# Mutating a nanobody against a bacterial carboxypeptidase family protein

The starting design was a nanobody that sat across the strands of its target, a bacterial carboxypeptidase family protein (possibly just one domain), using mainly CDR2 and CDR3.

Target sequence: MKMKLVDSNSKKPLANTRMQLQIKGKNSGFLTLTTDPKGEFTLDDKYKNQQMTASVNGMQSQWTTISENATIQIASRQSVMEKMK

Starting nanobody: EVQLVESGGGLVQPGGSLRLSCAASGRSLSLYIMAWFRQAPGQEREFVAGINSGGGFTLYADSVRGRFTNSRDNSKNTLYLQMNSLRAEDTAVYYCAAMPADKGFFNGDESDLDYWGQGTLVTVSS

Numbering runs sequentially along each chain, not by an antibody scheme. The structures and binding effects described here may be plausible, but all were computed and none measured.

The nanobody's Ile33, Asn52, Phe57, Phe105 and Phe106 surrounded the target's Phe30, while CDR2 hydrogen-bonded to the target's Gln20 and Gln22. Each trial below mutated the running best and was compared with it. Mutated positions are always the nanobody's.

## Trial 1: N52F/F57W

In CDR2, Asn52 hydrogen-bonded to the target's Gln20 and touched Phe30, while Phe57 covered target residues Gln20, Leu21, Gln22, Phe30, Thr53 and Ser55. N52F/F57W was predicted to destabilize the complex severely. No reliable pose emerged. Two larger side chains may have crowded the site, and phenylalanine cannot supply the asparagine's hydrogen bond.

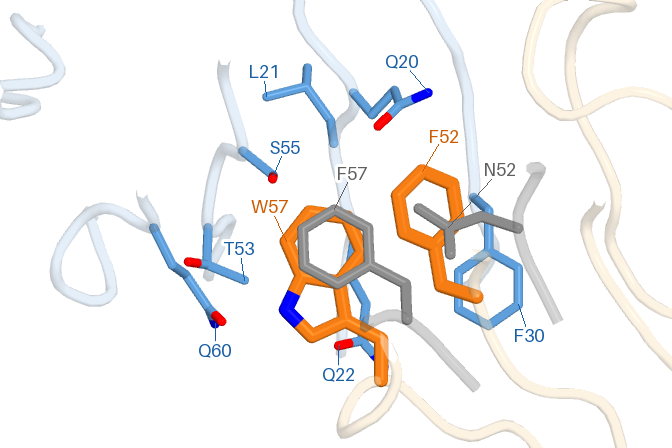
N52F/F57W near target Gln20, Gln22 and Phe30, with old side chains gray, new ones orange and target residues blue. Only one of the repeated predictions is pictured each time, with dashes for its possible hydrogen bonds; the description keeps to bonds found in a majority of the models.

## Trial 2: N52T

N52T put a branched alcohol in place of the amide that met the target's Gln20 and Phe30. Predicted affinity was lower. Thr52 kept both partners, but Ser53 lost its hydrogen bond to Gln20 and Phe57 lost contact with Phe30, suggesting that the branch disturbed its neighbors.

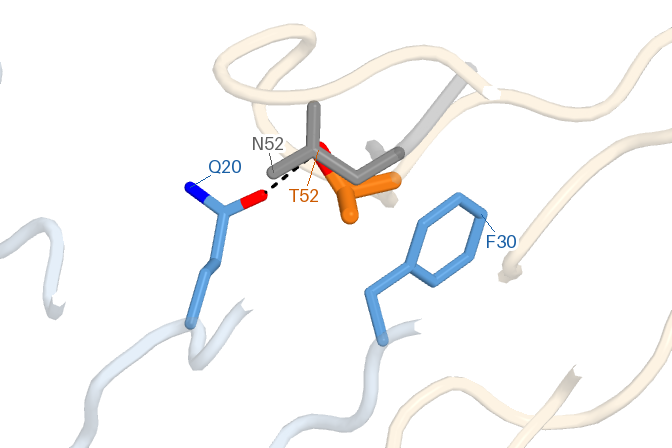
N52T beside target Gln20 and Phe30.

## Trial 3: I33T/F106S

Ile33 in CDR1 and Phe106 in CDR3 both rested against the target's Phe30, and Phe106 also shared a backbone hydrogen bond with it. The calculation strongly disfavored I33T/F106S and could not place the nanobody with confidence. Together, these small polar residues probably stripped hydrophobic cover from the target's ring.

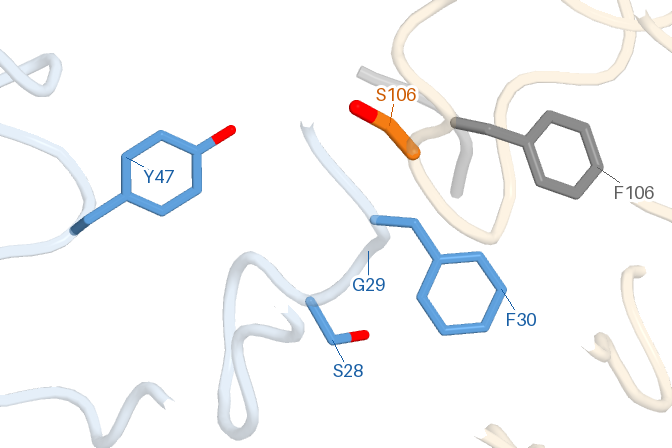
F106S with target Ser28, Gly29, Phe30 and Tyr47.

## Trial 4: I33M/F57N

I33M/F57N changed two residues touching the target's Phe30, including the ring that stretched from Gln20 to Ser55. The pair was computed to be highly unfavorable, with no dependable binding geometry. A short, polar asparagine may cover that patch poorly, though Met33 could have contributed.

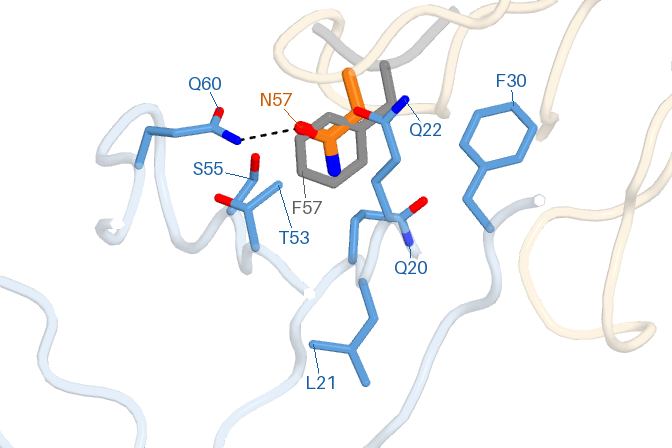
F57N facing target Gln20, Gln22, Phe30 and Ser55.

## Trial 5: F57M

F57M alone replaced the ring lying over the target's Gln20, Leu21 and Gln22 with a flexible hydrophobic chain. Predicted affinity was essentially unchanged, and the starting design remained the running best. Met57 kept most contacts, trading the target's Thr53 for Ala54, so aromaticity appeared dispensable here.

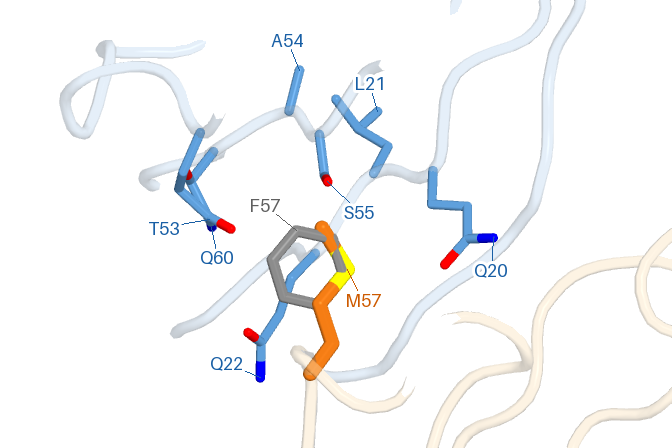
F57M against target Gln20, Leu21, Gln22 and Ala54.

## Trial 6: I33V/K103R

Ile33 touched the target's Phe30, whereas Lys103 in CDR3 had no lasting target contact. I33V/K103R was predicted to boost binding and became the running best. Val33 still met Phe30 and Arg103 found no steady partner, so the contacts neither explain the gain nor assign it to one mutation.

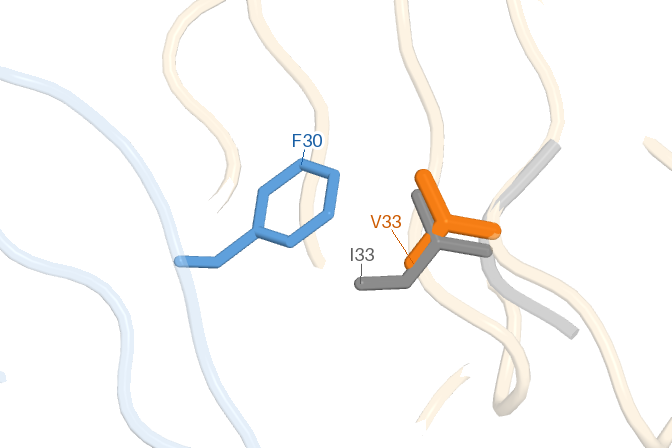
I33V next to target Phe30.

## Trial 7: F57I

F57I put a branched hydrophobic residue where the ring had spanned the target's Gln20, Gln22, Phe30 and their neighbors. It was predicted to diminish binding sharply, leaving the pose uncertain. Since methionine had been tolerated, shape probably mattered: isoleucine is shorter and branches close to the backbone.

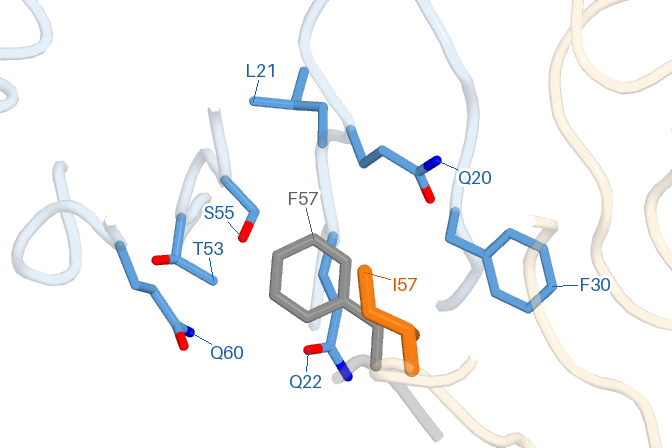
F57I over target Gln20, Gln22, Phe30 and Ser55.

## Trial 8: T58V/F106Y

Thr58 in CDR2 made a backbone hydrogen bond to the target's Gln22, and Phe106 held Phe30 through both backbone and ring. T58V/F106Y, which removed one hydroxyl and added another, was disfavored by the calculation. Those contacts all survived, and Gly54 regained a backbone bond to the target's Gln20 seen in the starting design. The contacts leave the decline unexplained.

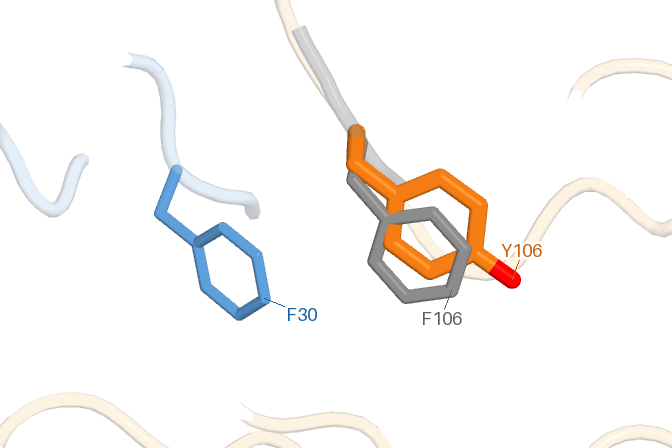
F106Y alongside target Phe30.

## Trial 9: G54K/T58A

Gly54 in CDR2 only grazed the target's Gln20, while Thr58 bonded through its backbone to Gln22. With G54K/T58A, predicted affinity was lower. Lys54 lay against Gln20 and Ala58 kept the backbone bond. Losing glycine's flexibility or threonine's side chain may have been costly, but neither mutation was tested alone.

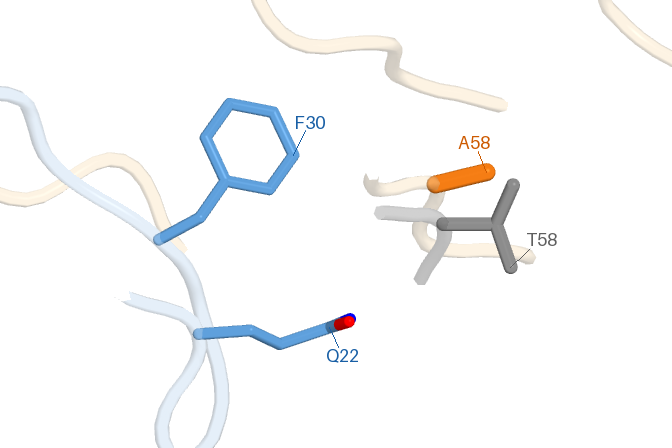
T58A near target Gln22 and Phe30.

## Trial 10: V33F

Val33 contacted only Phe30 on the target. V33F was predicted to stabilize the complex and was carried forward. The new ring reached the target's Gln20 and Leu31 as well as Phe30, probably filling space that valine had left open.

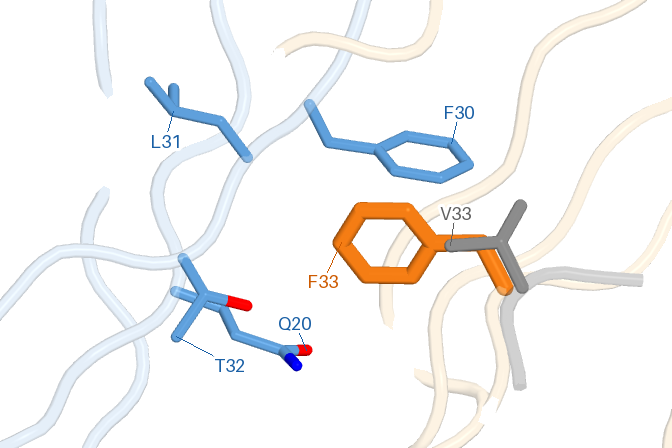
V33F among target Gln20, Phe30, Leu31 and Thr32.

## Trial 11: F33R/F106Y

Phe33 now lay against the target's Gln20, Phe30 and Leu31, with Phe106 also on Phe30. F33R/F106Y was computed to be very unfavorable, and no convincing pose was found. A charge may suit this hydrophobic spot poorly, although Tyr106 had also appeared in an earlier disfavored pair.

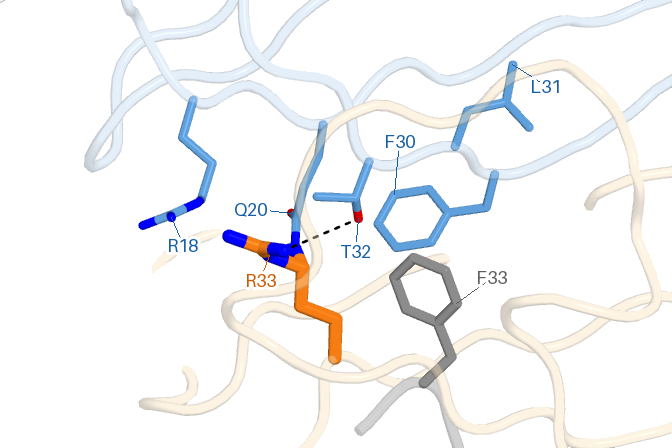
F33R with target Arg18, Gln20, Phe30 and Leu31.

## Trial 12: G54M/G104F

Gly54 brushed the target's Gln20, and Gly104 in CDR3 brushed Phe30 and Leu31. Predicted affinity was far lower for G54M/G104F, whose placement was unreliable. Either glycine may have permitted a close approach or loop shape that a large side chain prevented.

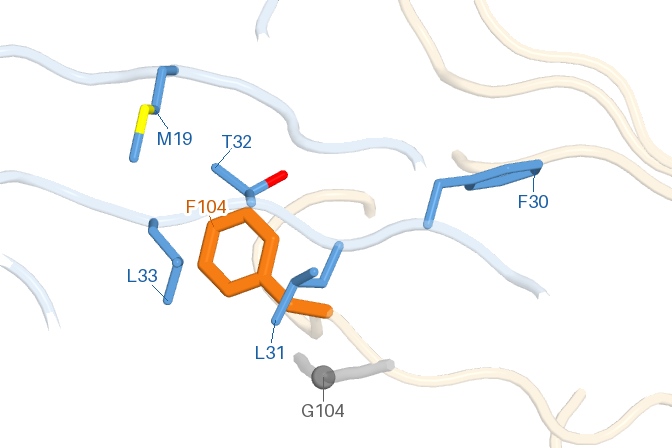
G104F, overlaid on the earlier design's pose, near target Phe30, Leu31 and Thr32.

## Trial 13: G50T/L59R

In CDR2, Gly50 had marginal contact with the target's Phe30, and Leu59 with Ser28, Gly29 and Phe30. G50T/L59R was predicted to destabilize the complex greatly and gave no trustworthy pose. Added bulk or charge beside Phe30 could be responsible.

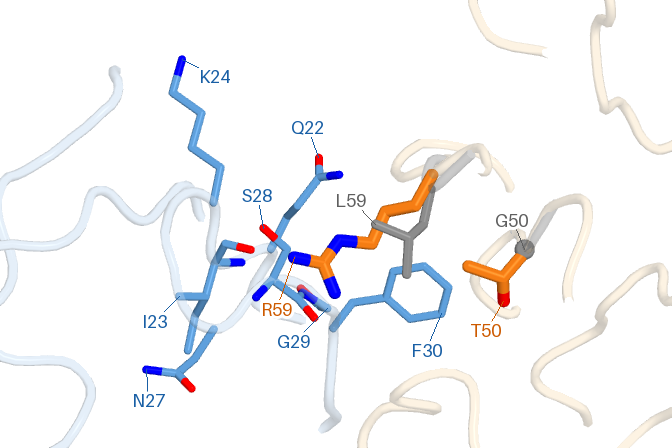
G50T/L59R, overlaid on the earlier design's pose, near target Ser28, Gly29 and Phe30.

## Trial 14: I51V/F57Q

Ile51 in CDR2 scarcely met the target's Phe30, while Phe57 covered its broad patch, now including Ala54. I51V/F57Q was heavily disfavored by the calculation. Val51 remained peripheral. Gln57 hydrogen-bonded to the backbone of the target's Gln20 and Thr53 but packed only against Gln22 and Phe30, and Phe105 lost the target's Ile23. The new bonds apparently could not make up for the lost packing.

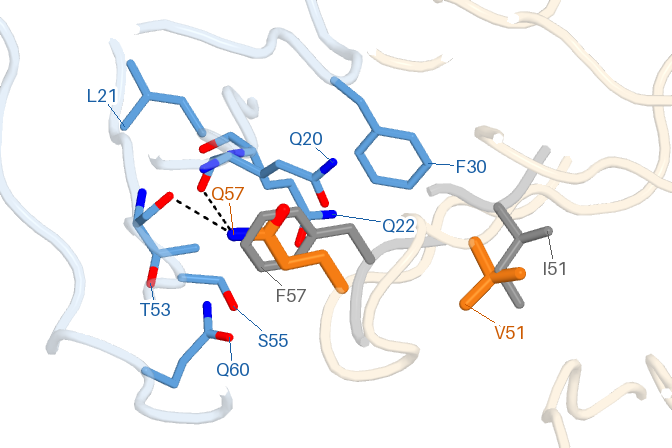
I51V/F57Q with target Gln20, Gln22, Phe30 and Thr53.

## Trial 15: L29F/S53E

Leu29 in CDR1 made no consistent target contact, and Ser53 in CDR2 hydrogen-bonded to the target's Gln20. L29F/S53E was computed to be favorable and became the running best. Glu53 formed a salt bridge with the target's Arg18, and both hydrogen-bonded to and packed against Gln20 and Thr32. Leu59 settled onto the target's Ser28, although Phe33 lost Gln20 and Ala101 lost its backbone bond to Thr32. The longer, charged glutamate is a plausible cause, but Phe29, still without a steady partner, may have helped indirectly.

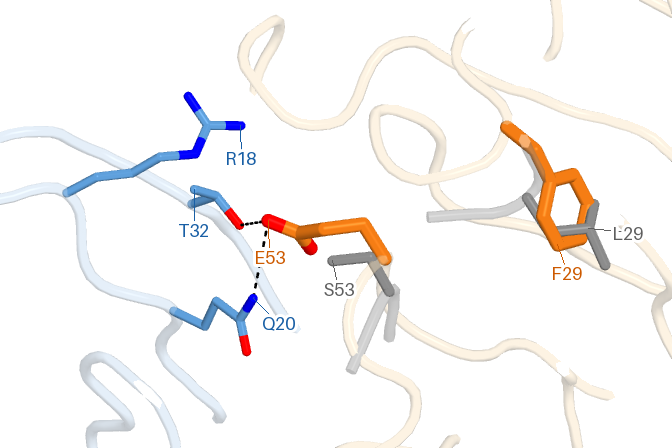
L29F/S53E with target Arg18, Gln20 and Thr32.

## Trial 16: F33Y/G104F

Phe33 packed against the target's Phe30 and Leu31, which Gly104 touched only lightly. F33Y/G104F was predicted to diminish binding drastically, and the pose became unreliable. Both variants containing Phe104 fared this way, hinting at crowding, though a buried Tyr33 hydroxyl might also be costly.

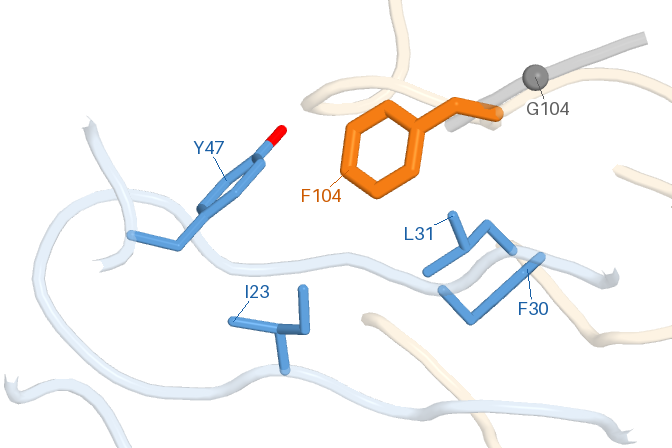
G104F, overlaid on the earlier design's pose, near target Ile23, Phe30, Leu31 and Tyr47.

## The final design

The overall best came from trial 15 and carried L29F/I33F/S53E/K103R relative to the start. Its predicted affinity was far higher, and its interface was modelled with confidence.

Final nanobody: EVQLVESGGGLVQPGGSLRLSCAASGRSFSLYFMAWFRQAPGQEREFVAGINEGGGFTLYADSVRGRFTNSRDNSKNTLYLQMNSLRAEDTAVYYCAAMPADRGFFNGDESDLDYWGQGTLVTVSS

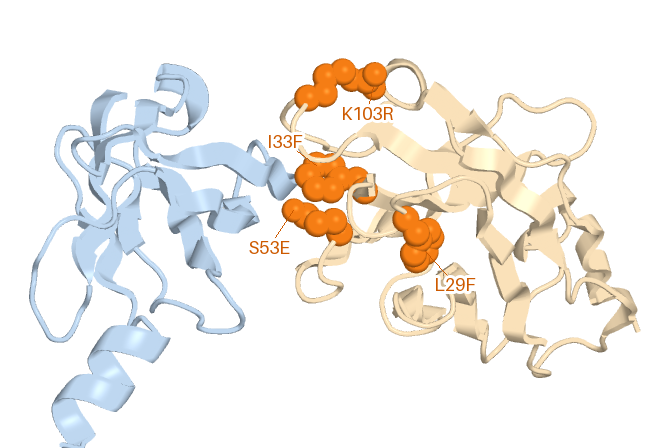
The final complex, with the target pale blue, the nanobody pale orange and side chains that differ from the start as orange spheres.

## What this target wants

The predictions favor hydrophobic cover around the target's Phe30. On the nanobody, that means phenylalanine at 33 and 106, plus Phe105, which was never mutated and reached across to the target's Ile23, Leu31 and Tyr47. Position 57 needs broad nonpolar packing, supplied about equally by phenylalanine and methionine but apparently not by isoleucine.

Beside this core, the predictions favor Asn52 bonding to the target's Gln20, and Glu53 reaching Arg18, Gln20 and Thr32. Backbone hydrogen bonds from nanobody positions 58 and 106 to the target's Gln22 and Phe30 complete the interface.

The calculations argue against polar or charged residues at 33, 57 and 106, and against replacing the glycines at 50, 54 and 104. Those warnings come from paired mutations, so the blame on any single position remains uncertain.